Q: A phenylalanine sits on one of the target's helices, with binder side chains gathered around it. The target is a bacterial cyclic nucleotide-binding domain-containing protein, and its partner is a three-helix minibinder of 74 residues.

Target: MSVDLNLIKEFRIFSSILDNPEAIRMIADIIEVRHFPAGEPLITEGETGDEMFLLISGAVRVVKLTRNAEEYTVAEHKAENRPIFGELALMDADRRSASIRALEDSLTYVVHRDAFHQFGDQHPEIALPITREIAKVLCRHLRMVNADVILLFDALVNEIETSQL

Starting binder: SEKRKKALEKILKAIQKLKAKIQEAAAQGEGEEIFIPWLDILEMMEEVVKKVLSGDNDDAKEKLAEIRDELIQV

Here is the predicted structure of the unmutated complex.
Amino acid sequence: MSVDLNLIKEFRIFSSILDNPEAIRMIADIIEVRHFPAGEPLITEGETGDEMFLLISGAVRVVKLTRNAEEYTVAEHKAENRPIFGELALMDADRRSASIRALEDSLTYVVHRDAFHQFGDQHPEIALPITREIAKVLCRHLRMVNADVILLFDALVNEIETSQL
Amino acid sequence: SEKRKKALEKILKAIQKLKAKIQEAAAQGEGEEIFIPWLDILEMMEEVVKKVLSGDNDDAKEKLAEIRDELIQV
Repeated sequence: MSVDLNLIKEFRIFSSILDNPEAIRMIADIIEVRHFPAGEPLITEGETGDEMFLLISGAVRVVKLTRNAEEYTVAEHKAENRPIFGELALMDADRRSASIRALEDSLTYVVHRDAFHQFGDQHPEIALPITREIAKVLCRHLRMVNADVILLFDALVNEIETSQL
Repeated sequence: SEKRKKALEKILKAIQKLKAKIQEAAAQGEGEEIFIPWLDILEMMEEVVKKVLSGDNDDAKEKLAEIRDELIQV
């Protein structure tokens, strides 16, 4: 099972290198192809992880344990949407914040943090735009979520603590 | 009061819509770790609204204080 260069191009984080065949091949050289049968975990909450996953085929479910140890579904990913998960592990190794399990037989392209860092040291002109794309997505989502949640909380407080209705 | 009930139902739908929006963003593989504290807060808010709509106001203000403390920590 080899890396398909055309599938790499379908992932948003590589949008900066789409017209650069040499960069695409270099990225493919640091990719490990990994298969997960239905039901198998890709990522387990609480474990330290250093891998980012690109979903090539299949489907996965992201779950989190609540404070009461009850399972909560965060998201489901289908390969046609070309999702990526574990990308924060490329920046720094830390505990996984959620678990990910295969819903069906799934194929992934895996990028190891050390390989990405070594690649970036050798080819910063390629790695920097990729890293910037990841940062832009995170910044946009942080700004969007923060303001929206605060506005809804303020509205809720006003309705519950107001005696004027 | 019917006006309050309608306002709370509107807030509930907005909470559910925002949860779905965040879950859709997470489905695109865009930093689900950053979303988890916010999804927890939205779930707490949803529980408060649902209890108040069902006529159970007993600990609503205490729950709002808990949520406020969580918001300060994120």

What kind of evidence describes this pair?

A: Every structure here is predicted, and every shift in binding is a model's assessment of that structure, not a measurement. Each candidate changes the binder and is compared with the template, the best design so far.

Q: In the first helix, binder Ile11 rests against the target's Ala155, Leu156 and Glu159. What does I11V do?

A: Predicted binding is unchanged, so the template stays. The shorter valine only grazes target Leu152, Ala155 and Leu156, which suggests that close packing here contributes little.

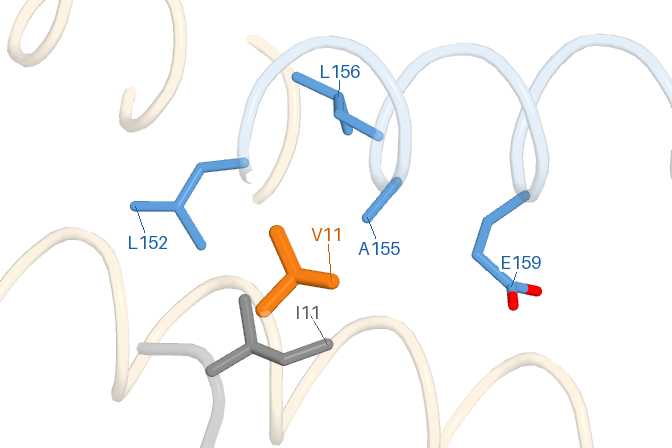
I11V beside target Leu152, Ala155, Leu156 and Glu159, with the old side chain gray, the new one orange and target residues blue. Throughout, dashed lines are the polar contacts of just the one model drawn; the text goes by what most predictions agree on, which may be fewer bonds.

Q: In the second helix, binder Phe35 lies against target His141 and Val145. What about F35L?

A: It is predicted to strengthen binding and becomes the template. Leucine keeps His141 but leaves Val145. Elsewhere, binder Glu33 and Glu43 gain hydrogen bonds to target Ser97 and Tyr72, respectively. A smaller hydrophobic side chain may let the helix settle more closely.

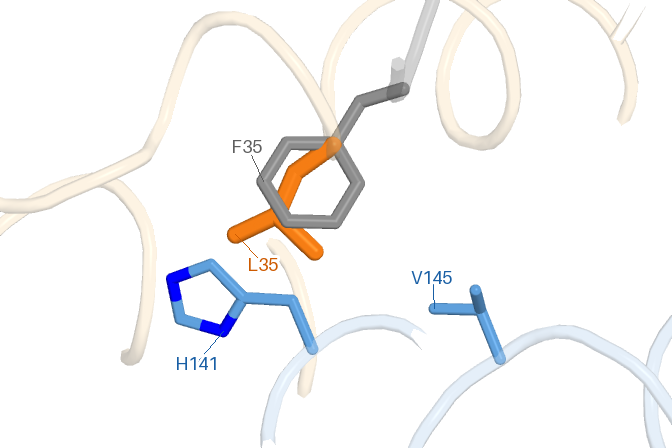
F35L with target His141 and Val145.

Q: Near the binder's N-terminus, Arg4 touches target Ser163. How does R4H compare?

A: Predicted affinity is about the same, and arginine stays. Histidine keeps Ser163 and hydrogen-bonds to target Glu159, while binder Glu43 loses its bond to target Tyr72. A polar contact at this edge may gain little over contact with water.

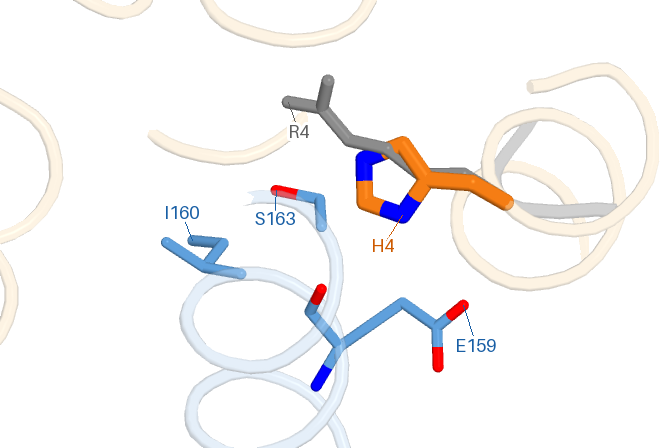
R4H near target Glu159, Ile160 and Ser163.

Q: Binder Pro37, early in the second helix, leans on target Ser97. What happens with P37K?

A: The modelled interaction gets much stronger, and this is the new template. Lysine forms a salt bridge with target Asp94, and several backbone hydrogen bonds rearrange nearby. Positive charge probably suits this acidic neighbourhood, and replacing proline, which lacks a backbone NH, may also relax the helix.

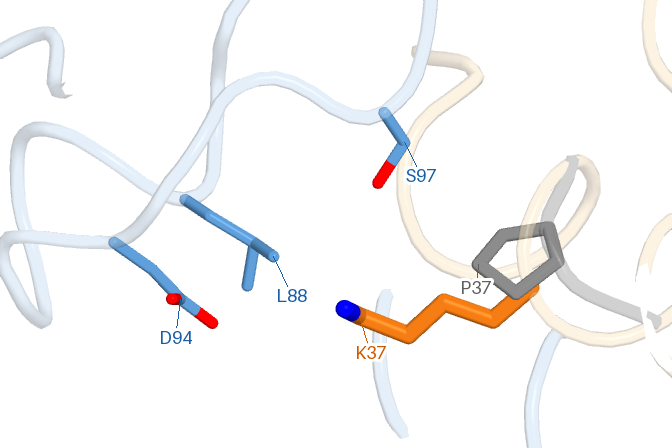
P37K with target Leu88, Asp94 and Ser97.

Q: Next is E32L+E33I, where the binder's loop enters its second helix. Glu32 touches target Phe85, and its backbone bonds to target Glu87. Glu33 hydrogen-bonds to the backbone of target Glu87 and Leu88 and pairs with target Arg96.

A: Predicted affinity is far lower, and the pair is dropped. Leu32 meets target Val62 and Phe85, and Ile33 meets target Leu88, but those polar links vanish. Hydrophobic side chains cannot satisfy backbone NH groups, which may outweigh removing acids from beside target Glu87. Neither change is tested alone.

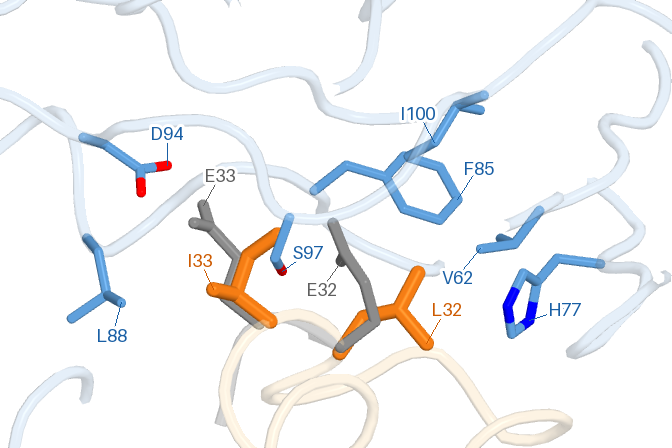
E32L+E33I among target Val62, His77, Phe85, Leu88, Asp94, Ser97 and Ile100.

Q: Binder Ile34 nestles among target Leu88, His141 and Leu142. And I34L?

A: It is predicted to weaken binding, so isoleucine stays. Leucine retains His141 and Leu142 but misses Leu88, and the binder's first helix loses contact with target Met144 and Leu152. The side chains are equal in size, so the position of the branch probably matters.

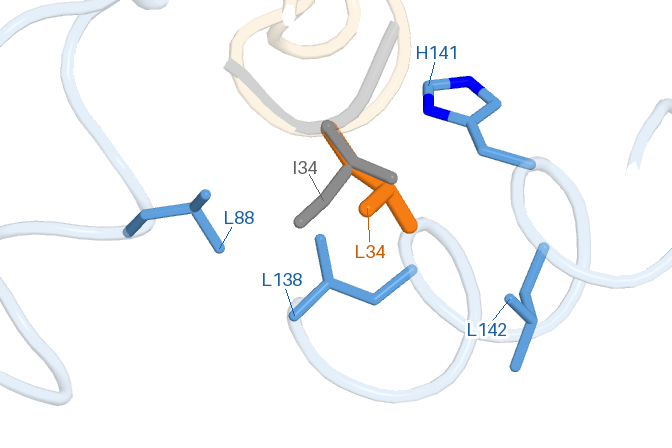
I34L with target Leu88, Leu138, His141 and Leu142.

Q: In the template, Glu70 of the binder's third helix has no lasting contact with the target. What does E70K bring?

A: The candidate is level by the score and is not kept. Lysine finds no steady partner either, which likely explains why reversing the charge is tolerated.

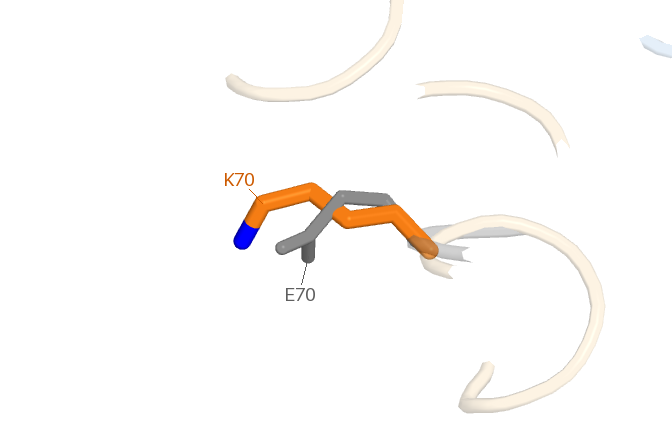
E70K, with no target residue close enough to be drawn.

Q: Binder Glu47, in the second helix, just brushes target Arg67. How does E47D fare?

A: Predicted binding is essentially unchanged, and glutamate remains. Aspartate does form a salt bridge with Arg67, but an ion pair with a loop residue may barely repay the cost of shedding water and holding still.

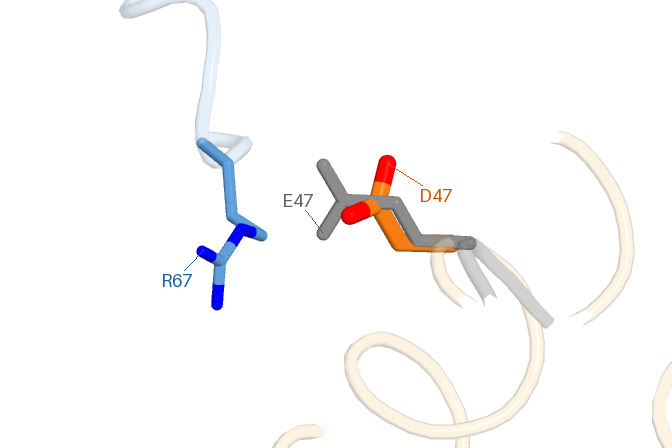
E47D beside target Arg67.

Q: Consider K37R+V52I, both in the second helix. Binder Lys37 pairs with target Asp94, and binder Val52 touches target Ile160.

A: Predicted affinity holds steady, and the template stands. Ile52 still touches Ile160, while Arg37 lacks the salt bridge and only skims target Leu88 and Ser97. Unless the changes offset each other, P37K's benefit probably owes more to losing proline, or to charge in general, than to that particular bridge.

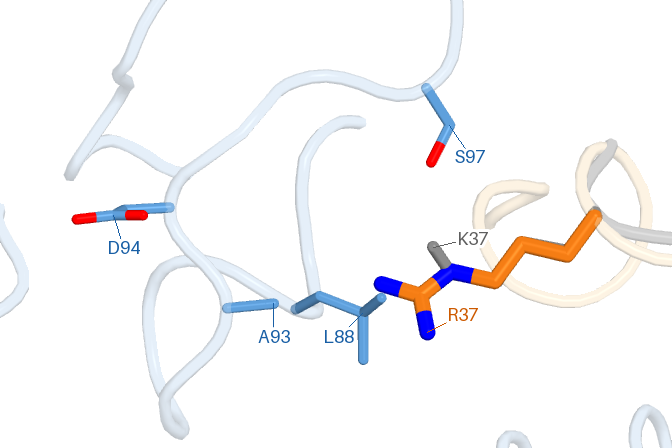
K37R with target Leu88, Ala93, Asp94 and Ser97.

Q: Binder Asp40, one turn past Lys37, makes a salt bridge with target Lys64. What follows from D40N?

A: The modelled interaction is about as strong as before, and the change is set aside. Neutral asparagine hardly reaches Lys64, so this ion pair appears dispensable.

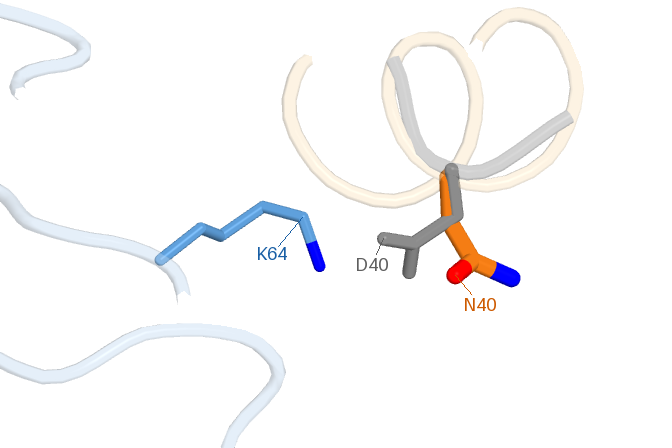
D40N beside target Lys64.

Q: What about E32K+I36T? Binder Glu32 lies by target Phe85 and Glu87, and binder Ile36, in the second helix, fits against target Lys64, Ser97 and Ala98.

A: This candidate is far inferior by the score and is discarded. Lys32 keeps Phe85 and the backbone bond to Glu87, adding target His77. Thr36 hydrogen-bonds to Ser97 and touches Ala98 but leaves Lys64. Binder Gly29 also loses its backbone bond to target Ile84. A shifted loop or a polar group in a snug spot could be responsible, but the changes cannot be separated.

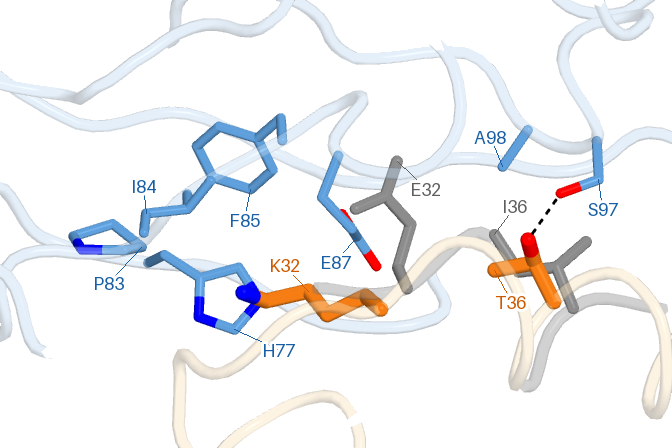
E32K+I36T among target His77, Pro83, Ile84, Phe85, Glu87, Ser97 and Ala98.

Q: Midway along the second helix, binder Met44 rests on target Arg67. Does M44L matter?

A: Predicted binding is unchanged, so methionine stays. Leucine makes the same contact, and binder Glu47 and Glu66 gain salt bridges to Arg67. Extra pairing with this arginine again seems to count for little.

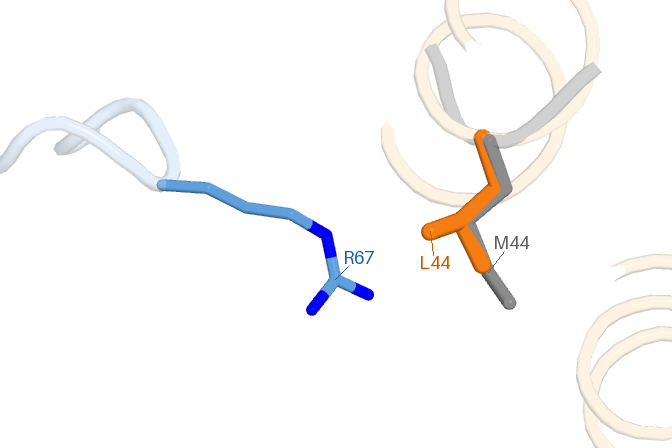
M44L beside target Arg67.

Q: E33D+E43D shortens two acids in the second helix. Binder Glu33 engages the target's Gly86 to Leu88 stretch and Arg96, while binder Glu43 hydrogen-bonds to target Tyr72. What results?

A: Predicted binding is improved, and both changes enter the template. Asp33 keeps the hydrogen bonds to the backbone of target Glu87 and Leu88, though it loses Arg96 and sits near acidic Asp94. Asp43 keeps Tyr72 and adds a salt bridge to target Lys64. Binder Glu32 also gains a bond to target His77, and binder Ile34 reaches target Leu138. Shorter acids may allow a closer fit, but the credit belongs to the pair.

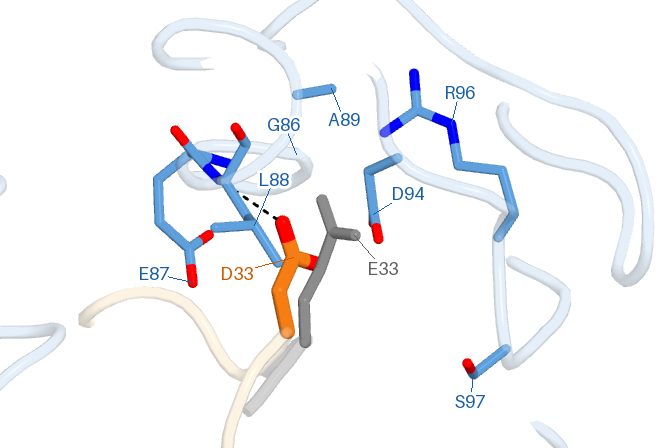
E33D with target Gly86, Glu87, Leu88, Ala89, Asp94, Arg96 and Ser97.

Q: In the third helix, binder Leu71 is among the residues around that phenylalanine, target Phe153. What does L71I do?

A: It ties by the score and is not carried forward. Isoleucine keeps Phe153 and adds target Val149, suggesting that this patch accepts either hydrophobic shape.

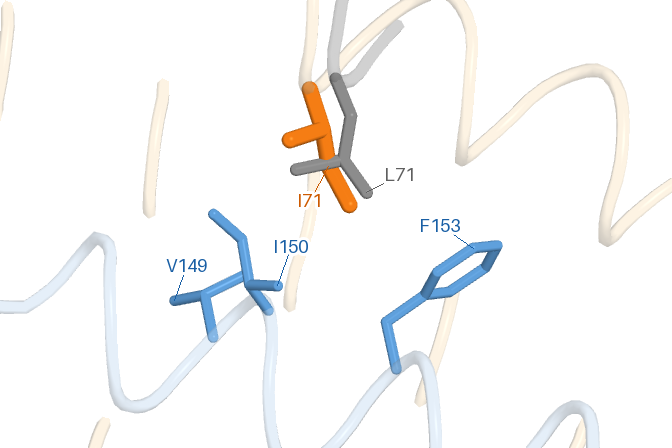
L71I with target Val149, Ile150 and Phe153.

Q: In the current template, binder Ile34 contacts target Leu138, His141 and Leu142. How does I34L fare in this setting?

A: Predicted affinity is lower again, and isoleucine is retained. Leucine touches the same residues, so its partners alone do not explain the loss. Binder Leu18 and Ile22 lose target Val145 and Met144, respectively, hinting that the altered branching disturbs how the first helix sits.

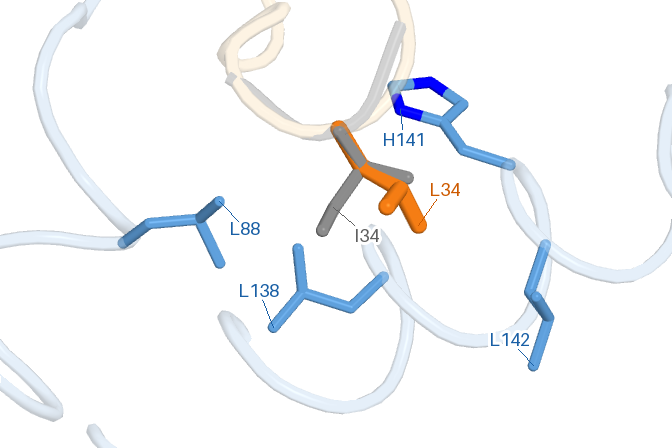
I34L in the updated template, with target Leu88, Leu138, His141 and Leu142.

Q: Binder Arg4 still touches target Ser163. What does R4H give on this template?

A: The modelled interaction is no stronger or weaker to speak of, and arginine remains. Histidine hydrogen-bonds to target Glu159 and touches target Thr162 and Ser163. This end of the interface seems indifferent to the swap.

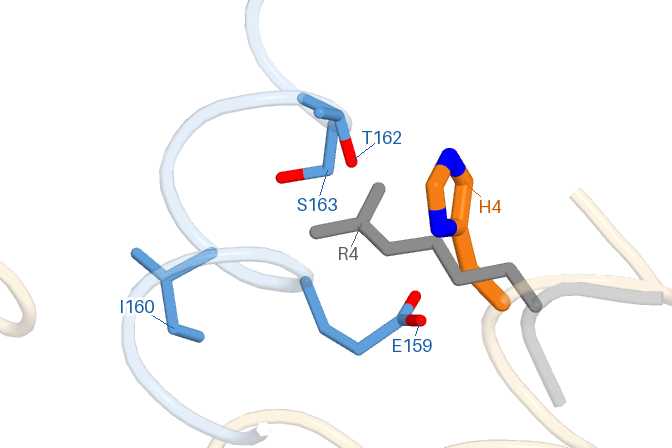
R4H near target Glu159, Ile160, Thr162 and Ser163.

Q: Binder Leu39, in the second helix, faces Lys64 and Val74 on the target's strands. And L39Y?

A: Predicted binding is reduced, so leucine stays. Tyrosine keeps Val74 but trades Lys64 for target Tyr72, and binder Asp43 loses its bridge to Lys64. The ring may be too bulky to sit comfortably against these strands.

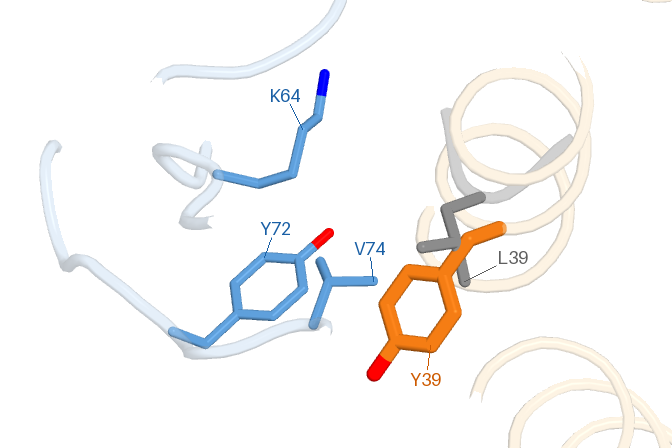
L39Y with target Lys64, Tyr72 and Val74.

Q: Take E32S+I34W. Binder Glu32 now engages target His77, Phe85 and Glu87, and binder Ile34 contacts target Leu138, His141 and Leu142.

A: The modelled interaction gets weaker, and neither change is kept. Ser32 retains only the backbone bond to Glu87. Trp34 misses Leu138, and binder Trp38 loses its hydrogen bond to the backbone of His141. Crowding by the large ring would fit the sensitivity of position 34, though the serine may contribute too.

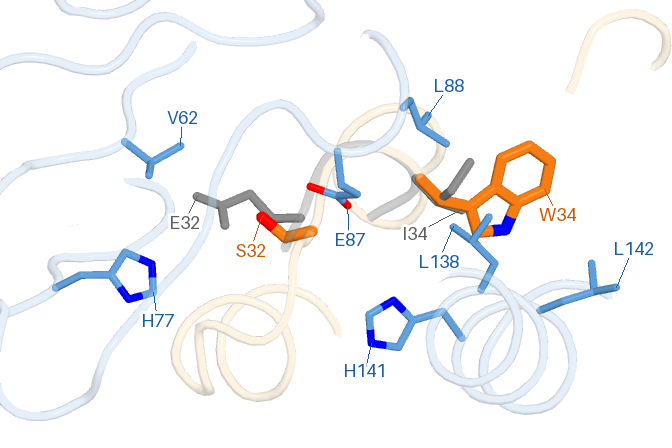
E32S+I34W among target Val62, His77, Glu87, Leu88, Leu138, His141 and Leu142.

Q: Binder Ile36 sits against target Lys64, Ser97 and Ala98. What does I36V do?

A: Predicted affinity is about equal, and the template stays. Valine keeps Ser97 and Ala98 but leaves Lys64, and binder Asp43 loses its bridge to that lysine. Those Lys64 contacts therefore look optional, and their loss is unlikely by itself to explain the results of E32K+I36T or L39Y.

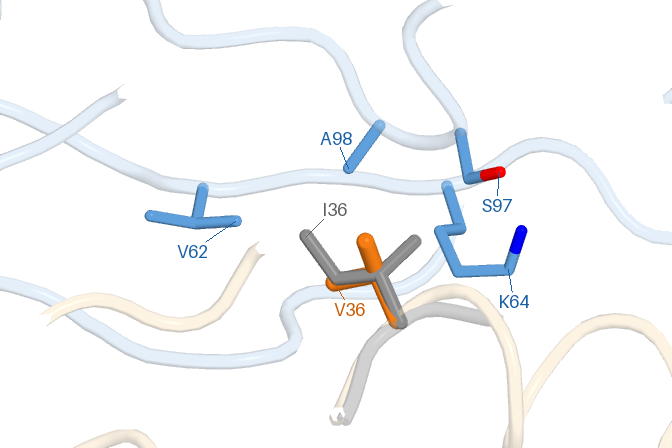
I36V with target Val62, Lys64, Ser97 and Ala98.

Q: Which design comes out best overall?

A: The one carrying E33D+F35L+P37K+E43D. It is far superior to the start by the score, and its interface is predicted with confidence.

Final binder: SEKRKKALEKILKAIQKLKAKIQEAAAQGEGEDILIKWLDILDMMEEVVKKVLSGDNDDAKEKLAEIRDELIQV

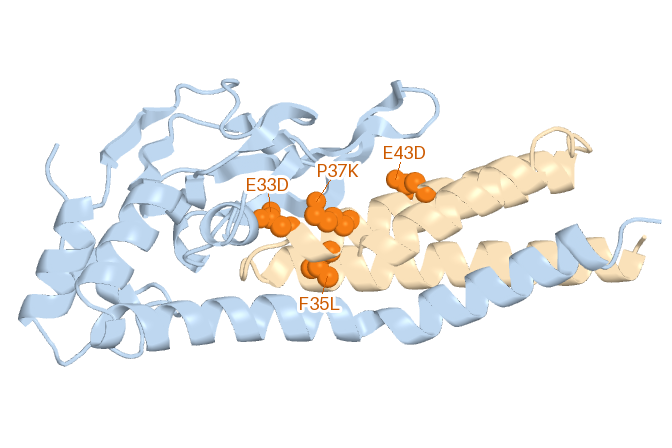
The final complex, with the target pale blue, the binder pale orange and the side chains that differ from the start as orange spheres.

Q: What does this target want from a binder?

A: The predictions favor a hydrophobic face along the target helix that runs through Val145, Val149, Leu152, Phe153, Leu156 and Ile160. Binder Leu18, Trp38, Met45 and Leu64 help supply it, although no candidate tests them.

The most sensitive stretch is the binder's loop and the start of its second helix. There the predictions favor isoleucine at 34, leucine over phenylalanine at 35, lysine or perhaps arginine over proline at 37, and leucine over tyrosine at 39. Position 36 accepts isoleucine or valine. Aspartate at 33, bonding to the target's backbone at Glu87 and Leu88, is favored together with aspartate at 43, near target Lys64 and Tyr72.

They argue against making both 32 and 33 hydrophobic, and against reshaping Ile34. Every candidate that replaces binder Glu32 has lower predicted affinity, but always alongside another change, so keeping it is a precaution. Added polar contacts with target Arg67 or Glu159 bring no predicted gain, and the fit of that central stretch appears to matter more.